# Nanobody replacements against a Desulfobacter DUF1858 domain-containing protein

Target sequence: MTDKSENSSSTGAIEPGMTVLDIVSTYSATQEVFKRWDDKAGECICCNALFEPLETVSEKYNLDLSALVQELKKAADNCRNRINP

Starting binder, a nanobody (both chains are numbered sequentially): QVQLQESGGGLVQAGGSLRLSCAASGTDVSLLPMGWYRQAPGKQREWVAGILNNGMTLYADFVKGRFTISRDNAKNTVFLQMNSLKPEDTAVYYCNRLTSRTPEALDPWGKGTQVTVSS

The two are predicted to dock like this:
């Protein structure tokens, strides 16, 4: 069921209260997720909602917040494999 | 303390170009997301363009490919190349760290640089 019951550290640190800017600046691969979701939103999310929390983005564009968060977490996990430097 | 000095503004005819510069001190422009904002008379300051610490660039929708943000880390300077300018682009342009749509008034804003586009 619900993904939120576990005080999660089981996936990346993407939370619905984070802004689009926070997410893309922390996890560069998440930009591609937002670009795929632009079609559903009807406009560029990073262009028009950069400073908005994901909750606000989902309400503004009638998006499935759970699905969006899951895709962002998956992209962020790919970023977590980065070996710096 | 952070200081930001914007320059490169001026009066230009519609369709023209300007290149804005933002020289920073007290901060390293390569370590934080940086960006340009603008404020037209009677309007709120609005985000224009951003460059993230990893070099990724982002633009407000109204830009529509007309502007390019870039950075020269050796000079600790951020640039905004503005092409195909329109009268609606008339505003004071400011650079700062990207943190929110309207950072607090006490943040270290520079004086800005005036861009005026005549028809």
């Amino acid at each position: 069921m619900t993904d939120k019951s576990e005080n999660s550290s089981s996936t990346g640190a993407i939370e619905p209260g984070m802004t689009v800017l926070d997410i893309v600046s922390t996890y560069s691969a998440t930009q591609e997720v937002f670009k795929r979701w632009d079609d559903k939103a009807g406009e560029c999310i990073c262009c028009n909602a950069l400073f908005e929390p994901l909750e606000t983005v989902s309400e503004k564009y009638n998006l499935d917040l759970s699905a969006l968060v899951q895709e962002l977490k998956k992209a962020a996990d790919n970023c977590r494999n980065r070996i710096n430097p | 303390q952070v200081q930001l000095q914007e320059s490169g503004g001026g009066l230009v005819q519609a369709g023209g170009s300007l290149r804005l510069s933002c020289a920073a001190s007290g901060t390293d422009v390569s370590l934080l997301p940086m960006g340009w904002y603008r404020q037209a008379p009677g309007k709120q300051r609005e985000w224009v363009a951003g460059i993230l610490n990893n070099g990724m660039t982002l633009y407000a929708d109204f830009v529509k490919g007309r502007f390019t943000i870039s950075r020269d880390n050796a000079k600790n300077t951020v640039f905004l190349q503005m092409n195909s300018l329109k009268p609606e682009d008339t505003a004071v342009y400011y650079c700062n760290r990207l943190t929110s749509r309207t950072p607090e008034a006490l943040d270290p804003w520079g004086k800005g640089t005036q861009v005026t586009v005549s028809s």

All structures and outcomes here come from computation, not from measured binding.

## CDR1 and the CDR3 loop

The first mutant is P33N, in CDR1, where the proline only grazes target S25. With P33N, the binder is predicted to hold the target far more tightly, and this becomes the parent. N33 also just grazes S25, while binder M56 gains contact with target S28. Removing proline may let the nearby loops settle differently, but the contacts do not explain so large a gain.

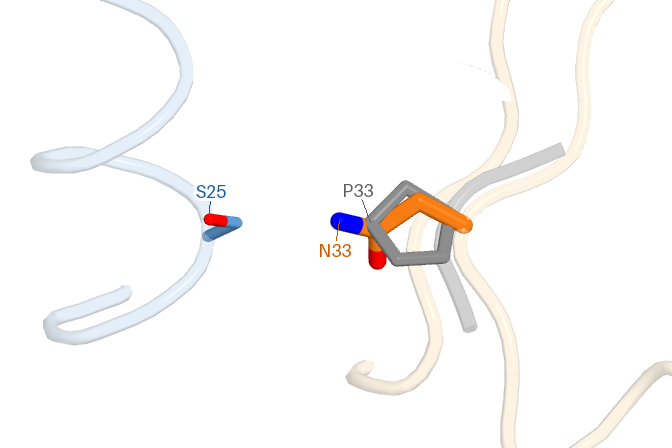
P33N beside target S25, with the old side chain gray, the new one orange and target residues blue. Dashes in these pictures mark polar contacts in a single prediction; the description keeps to bonds found in a majority of the models.

S100I replaces a CDR3 serine that lightly touches target L21 and F51. Predicted binding deteriorates, and the parent stays. I100 packs against target D22, while binder L52 loses target V24. A hydrophobic side chain is probably a poor partner for the aspartate.

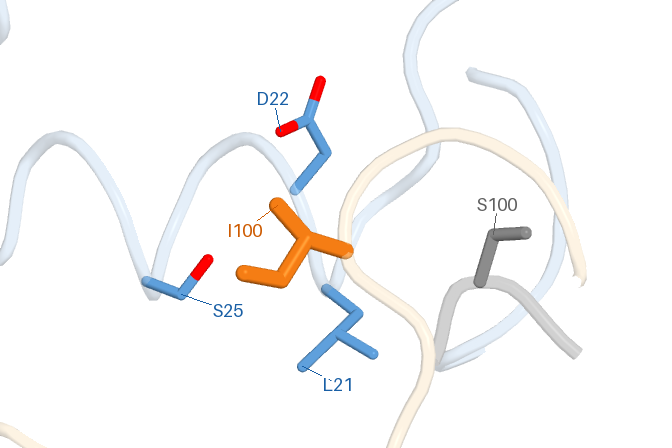
S100I with target L21, D22 and S25, the old binder laid onto the new pose.

Y59F/S100N/R101G changes S100, the CDR2 tyrosine that brushes target C47, and a CDR3 arginine that rests on target F51 and forms a salt bridge with E52. The prediction is a probable improvement, and all three replacements carry forward. F59 still brushes C47, and G101 has no steady contact. N100 hydrogen-bonds to target T19 and D22, and binder L98 gains target L50. The new hydrogen bonds plausibly outweigh the lost salt bridge, though no replacement is isolated.

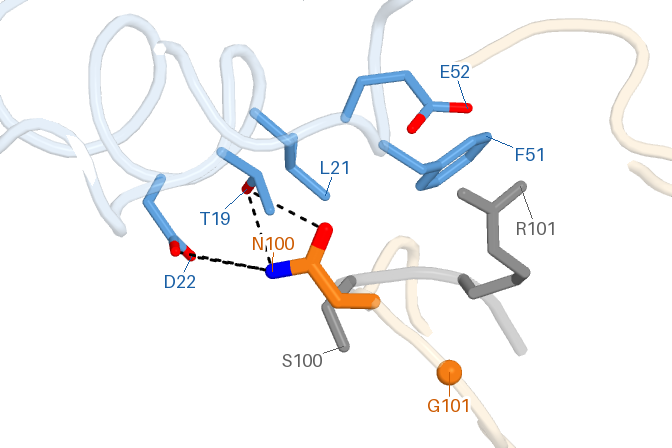
S100N and R101G with target T19, L21, D22, F51 and E52.

## CDR2 and the hydrophobic patch

T57I changes a CDR2 threonine in marginal contact with target Q31. It seems inconsequential for predicted binding and is not kept. I57 is just as peripheral, so its added hydrophobic surface probably has little to cover.

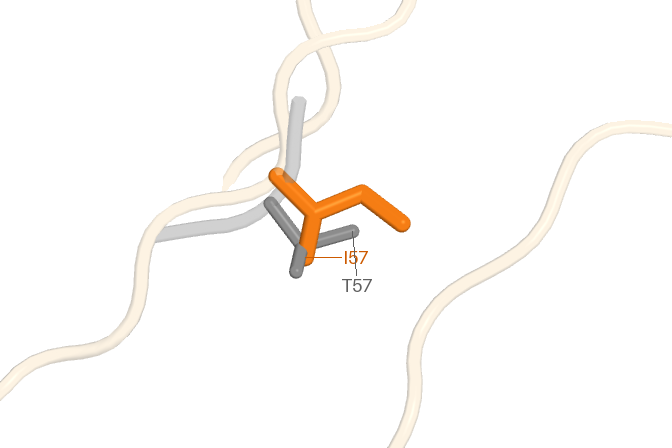
T57I, with no target residue close enough to draw.

L52Y/L58W replaces two CDR2 leucines: L52 lies against target V24 and S25, and L58 against target L50. Together, the replacements greatly impair predicted binding and are dropped. The mutant has no reliable pose. The larger rings may crowd sites that fit leucine, but either could be responsible.

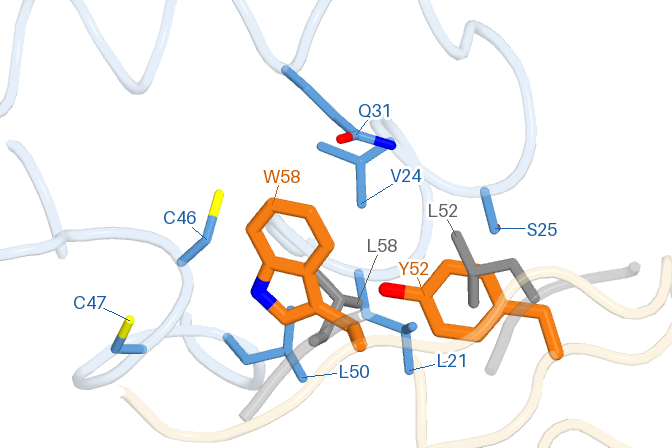
L52Y and L58W with target L21, V24, S25, Q31, C46, C47 and L50.

L52R/T57I again changes the leucine on target V24 and S25, along with the threonine near Q31. The prediction flags this mutant as probably far looser than the parent, which stays. Its placement on the target is uncertain. Since T57I alone is neutral, L52R is the likely cause, perhaps because it puts a long, charged side chain against valine.

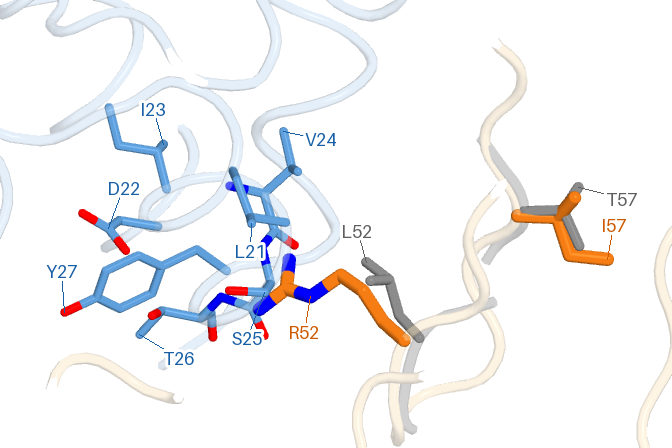
L52R and T57I laid onto the earlier design's pose, with target L21, D22, I23, V24, S25, T26 and Y27.

L52P/L98W/N100K alters three contacts: L52 on target V24 and S25, CDR3 L98 on target L21, L50 and F51, and N100 on target T19 and D22. This mutant is predicted to bind far more loosely and is discarded. No dependable pose emerges. Proline could distort CDR2, tryptophan could overfill its site, and lysine cannot copy the geometry of asparagine's amide, but these effects cannot be separated.

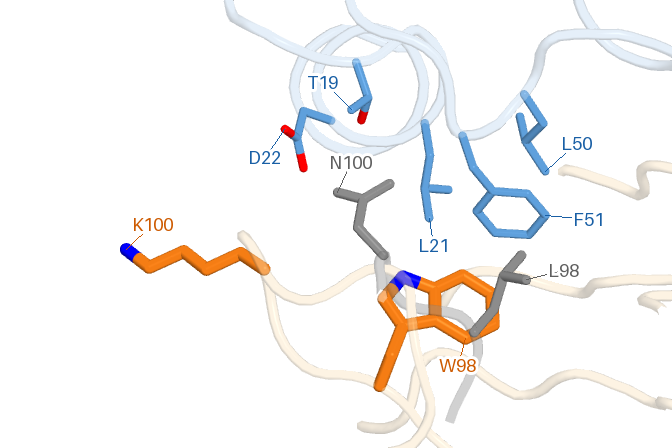
L98W and N100K laid onto the earlier design's pose, with target T19, L21, D22, L50 and F51.

L98V shortens the leucine that meets target L21, L50 and F51. Predicted binding remains comparable, and the parent keeps leucine. V98 gives up L50 but retains L21 and F51, suggesting that reaching L50 from here is optional.

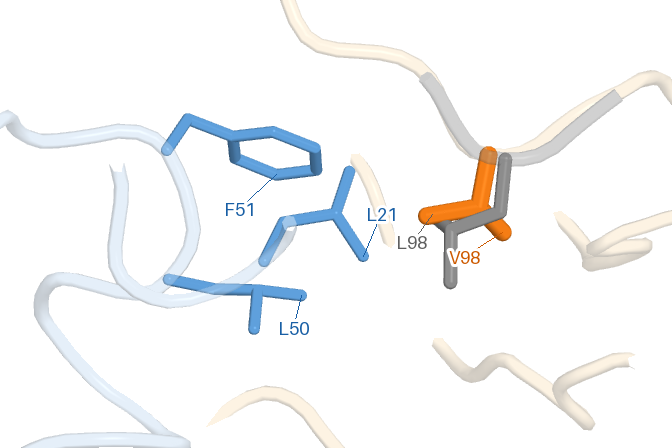
L98V with target L21, L50 and F51.

L58G removes the side chain that covers target L50. The modelled result is a large probable impairment, so L58 stays. The mutant cannot be placed with confidence. Glycine likely leaves a gap in the hydrophobic packing and may also loosen the CDR2 backbone.

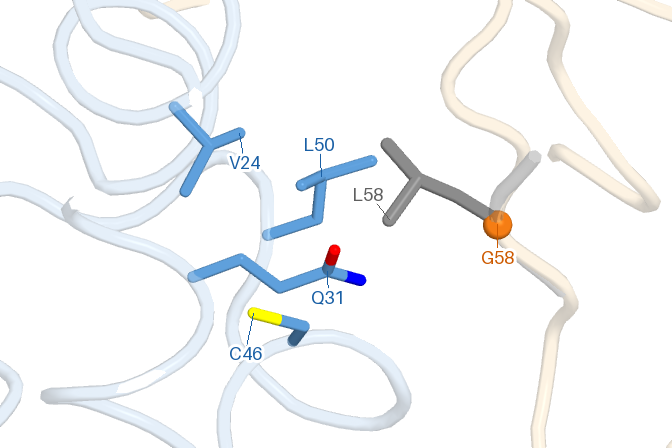
L58G laid onto the earlier design's pose, with target V24, Q31, C46 and L50.

L98F puts a ring in place of the leucine on target L21, L50 and F51. It appears unfavorable to predicted binding and is not adopted. F98 keeps all three partners, but binder L52 loses target V24. The extra bulk may shift the binder enough to spoil packing elsewhere.

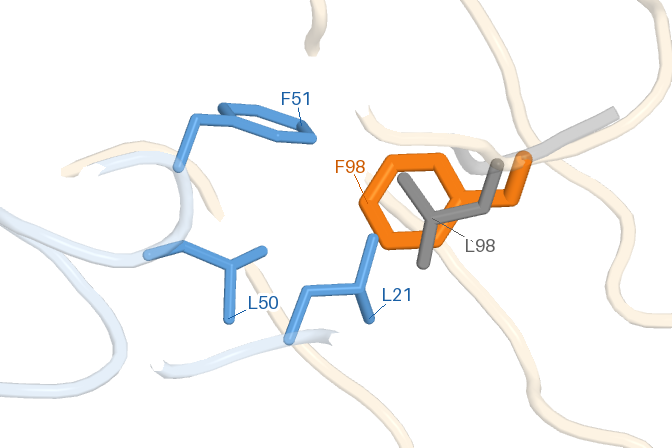
L98F with target L21, L50 and F51.

## The surface around target V24, S28 and Q31

M56I/T102G replaces a CDR2 methionine lying on target V24, S28 and Q31, and a CDR3 threonine with no steady contact. The pair improves predicted binding and gives the new parent. I56 keeps the same partners, and G102 grazes target F51. Binder N54 now hydrogen-bonds to the backbone of target V24 and S25, and framework W47 packs against target C47. The more compact isoleucine may let CDR2 sit closer, although T102G could also contribute.

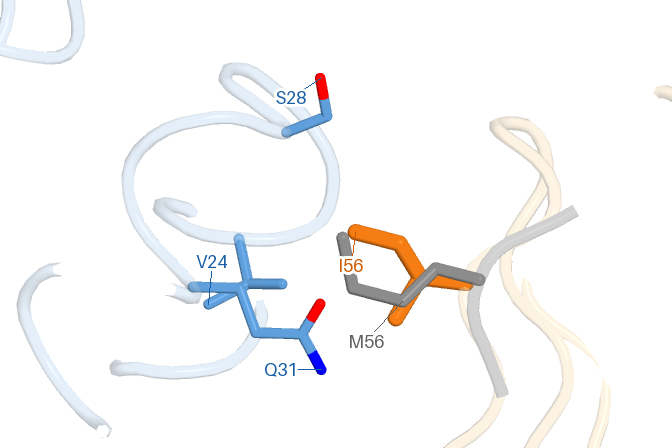
M56I with target V24, S28 and Q31.

I56Y changes that isoleucine on target V24, S28 and Q31. The prediction flags it as probably looser than the parent, which is retained. Y56 packs and hydrogen-bonds with Q31 but leaves V24 and S28, and binder L98 loses target F51. The new hydrogen bond apparently does not repay the lost packing.

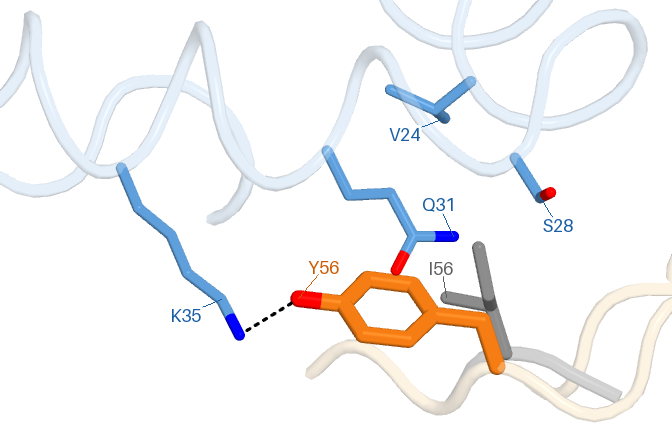
I56Y with target V24, S28, Q31 and K35.

N54Q/I56L/L98Y changes N54, bonded to the target backbone at V24 and S25, along with I56 on target V24, S28 and Q31, and L98, now on target L21 and F51. The mutant is expected to bind far more loosely and is set aside. It has no trustworthy pose. Glutamine may be too long for the backbone bonds, and tyrosine may crowd position 98 as phenylalanine seems to, but no single replacement can be blamed.

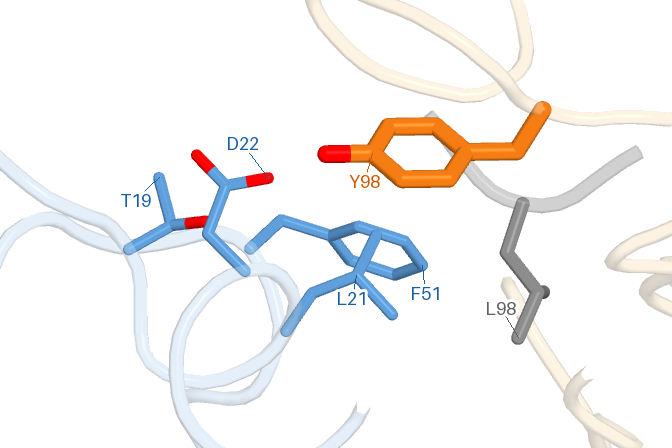
L98Y laid onto the earlier design's pose, with target T19, L21, D22 and F51.

## CDR3 at target T19 and D22

N100T/G102Y replaces the asparagine bonded to target T19 and D22 and the glycine grazing target F51. Predicted binding deteriorates, so the parent stands. T100 still packs against T19 but loses the hydrogen bonds, and Y102 finds no steady partner. Threonine may be too short to stand in for the amide, though losing glycine could matter too.

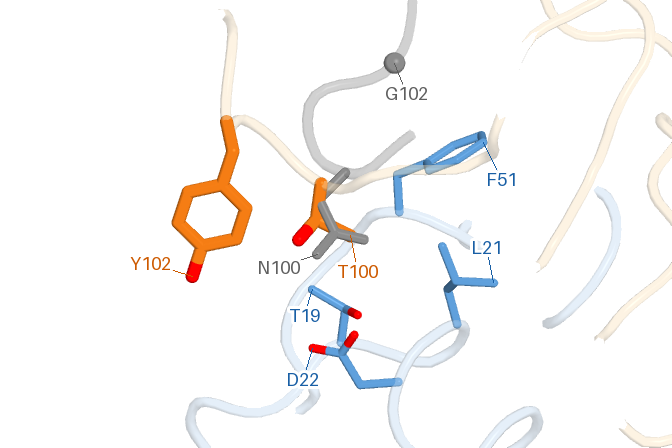
N100T and G102Y with target T19, L21, D22 and F51.

N100F/G101R replaces the same hydrogen-bonding asparagine and restores arginine at a position where glycine has no steady contact. The prediction is a probable impairment, and neither is kept. F100 rests on target T19 without hydrogen bonds, and R101 does not recover its salt bridge to target E52. The missing polar contacts at 100 are again a plausible cause.

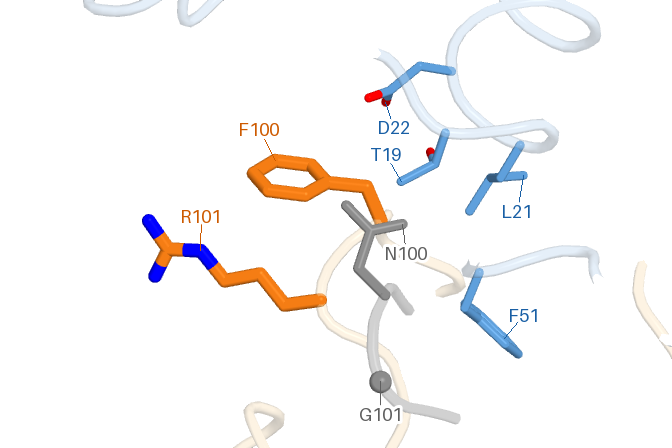
N100F and G101R with target T19, L21, D22 and F51.

## CDR2 positions 56 to 59 and CDR3 position 98

T57I is tried on the current parent, where the threonine still only skims target Q31. It again seems inconsequential for predicted binding, and T57 stays. I57 skims Q31 too, consistent with a position at the rim.

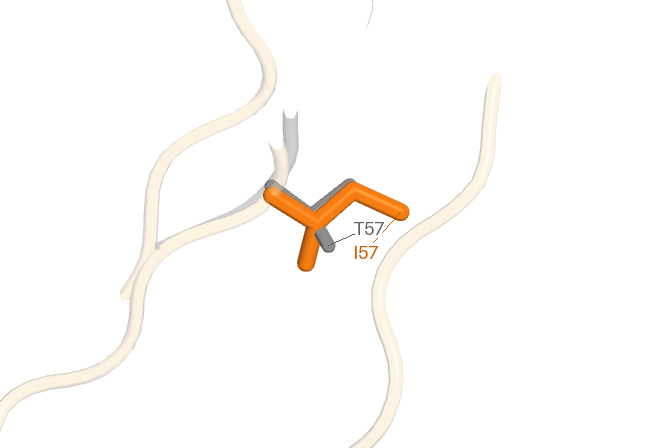
T57I in the current parent, with no target residue near enough to draw.

F59W/L98I changes the phenylalanine brushing target C47 and the leucine on target L21 and F51. The pair severely impairs predicted binding and is dropped. Both new residues keep the old partners, and framework D61 is no longer near the like-charged target E43, which would ordinarily help. The contacts do not explain this result.

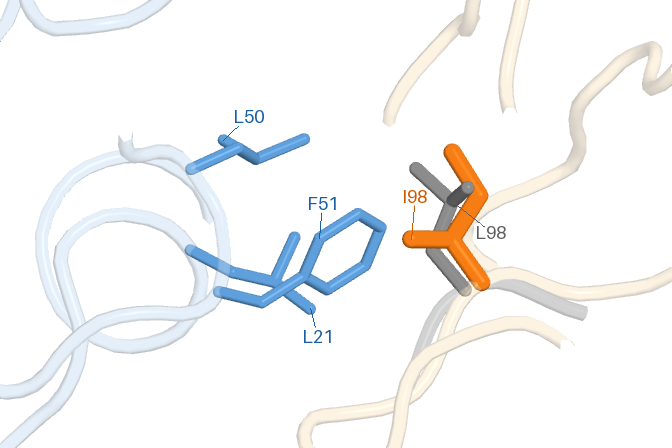
L98I with target L21, L50 and F51.

I56F replaces the isoleucine spanning target V24, S28 and Q31. The prediction marks it as probably looser than the parent, which stays. F56 packs only on Q31, and binder N54 loses its hydrogen bond to the backbone of target S25. As with tyrosine, the ring seems to fit this helical surface less well than an aliphatic side chain.

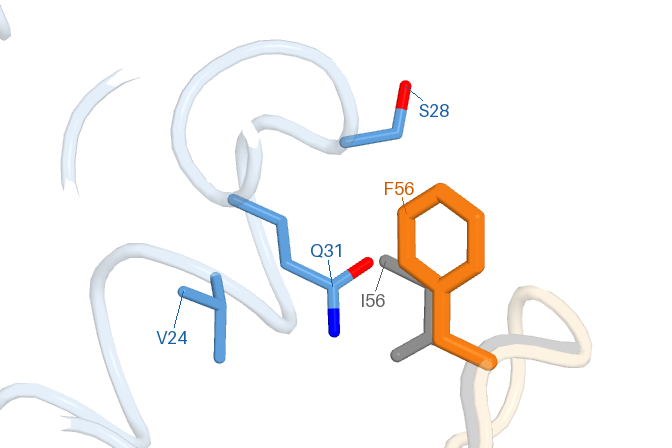
I56F with target V24, S28 and Q31.

## What this target wants from a binder

The best design carries P33N/M56I/Y59F/S100N/R101G/T102G. It has a confidently modelled interface and is predicted to bind far better than the start.

Final sequence: QVQLQESGGGLVQAGGSLRLSCAASGTDVSLLNMGWYRQAPGKQREWVAGILNNGITLFADFVKGRFTISRDNAKNTVFLQMNSLKPEDTAVYYCNRLTNGGPEALDPWGKGTQVTVSS

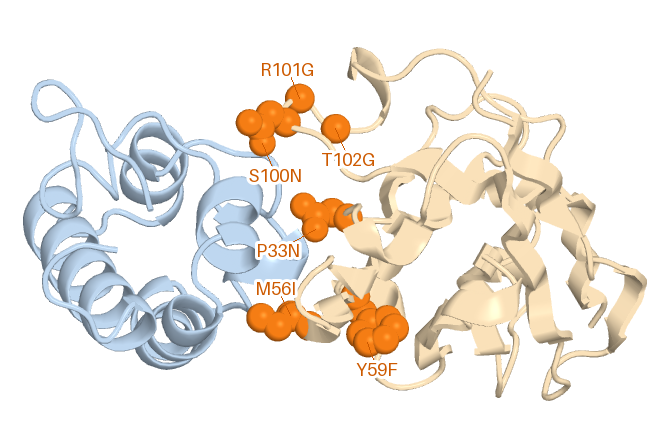
The final complex, with the target pale blue, the binder pale orange and side chains that differ from the start as orange spheres.

The predictions favor medium-sized aliphatic side chains at the center: binder L52 on target V24 and S25, I56 on V24, S28 and Q31, L58 on L50, and leucine or valine at 98 on L21 and F51. Binder W47, never varied, covers target C47, L50 and F51.

At the polar sites they favor asparagine, with binder N54 bonding to the target backbone at V24 and S25, and N100 to T19 and D22, although the evidence for both comes from combined replacements. Asparagine is also strongly preferred to proline at 33, despite little direct contact. Position 57 accepts threonine or isoleucine, and the salt bridge from 101 appears dispensable.

The predictions argue against aromatic rings at 56 and 98, glycine at 58, arginine at 52, hydrophobic side chains at 100, and the combinations L52Y/L58W and F59W/L98I.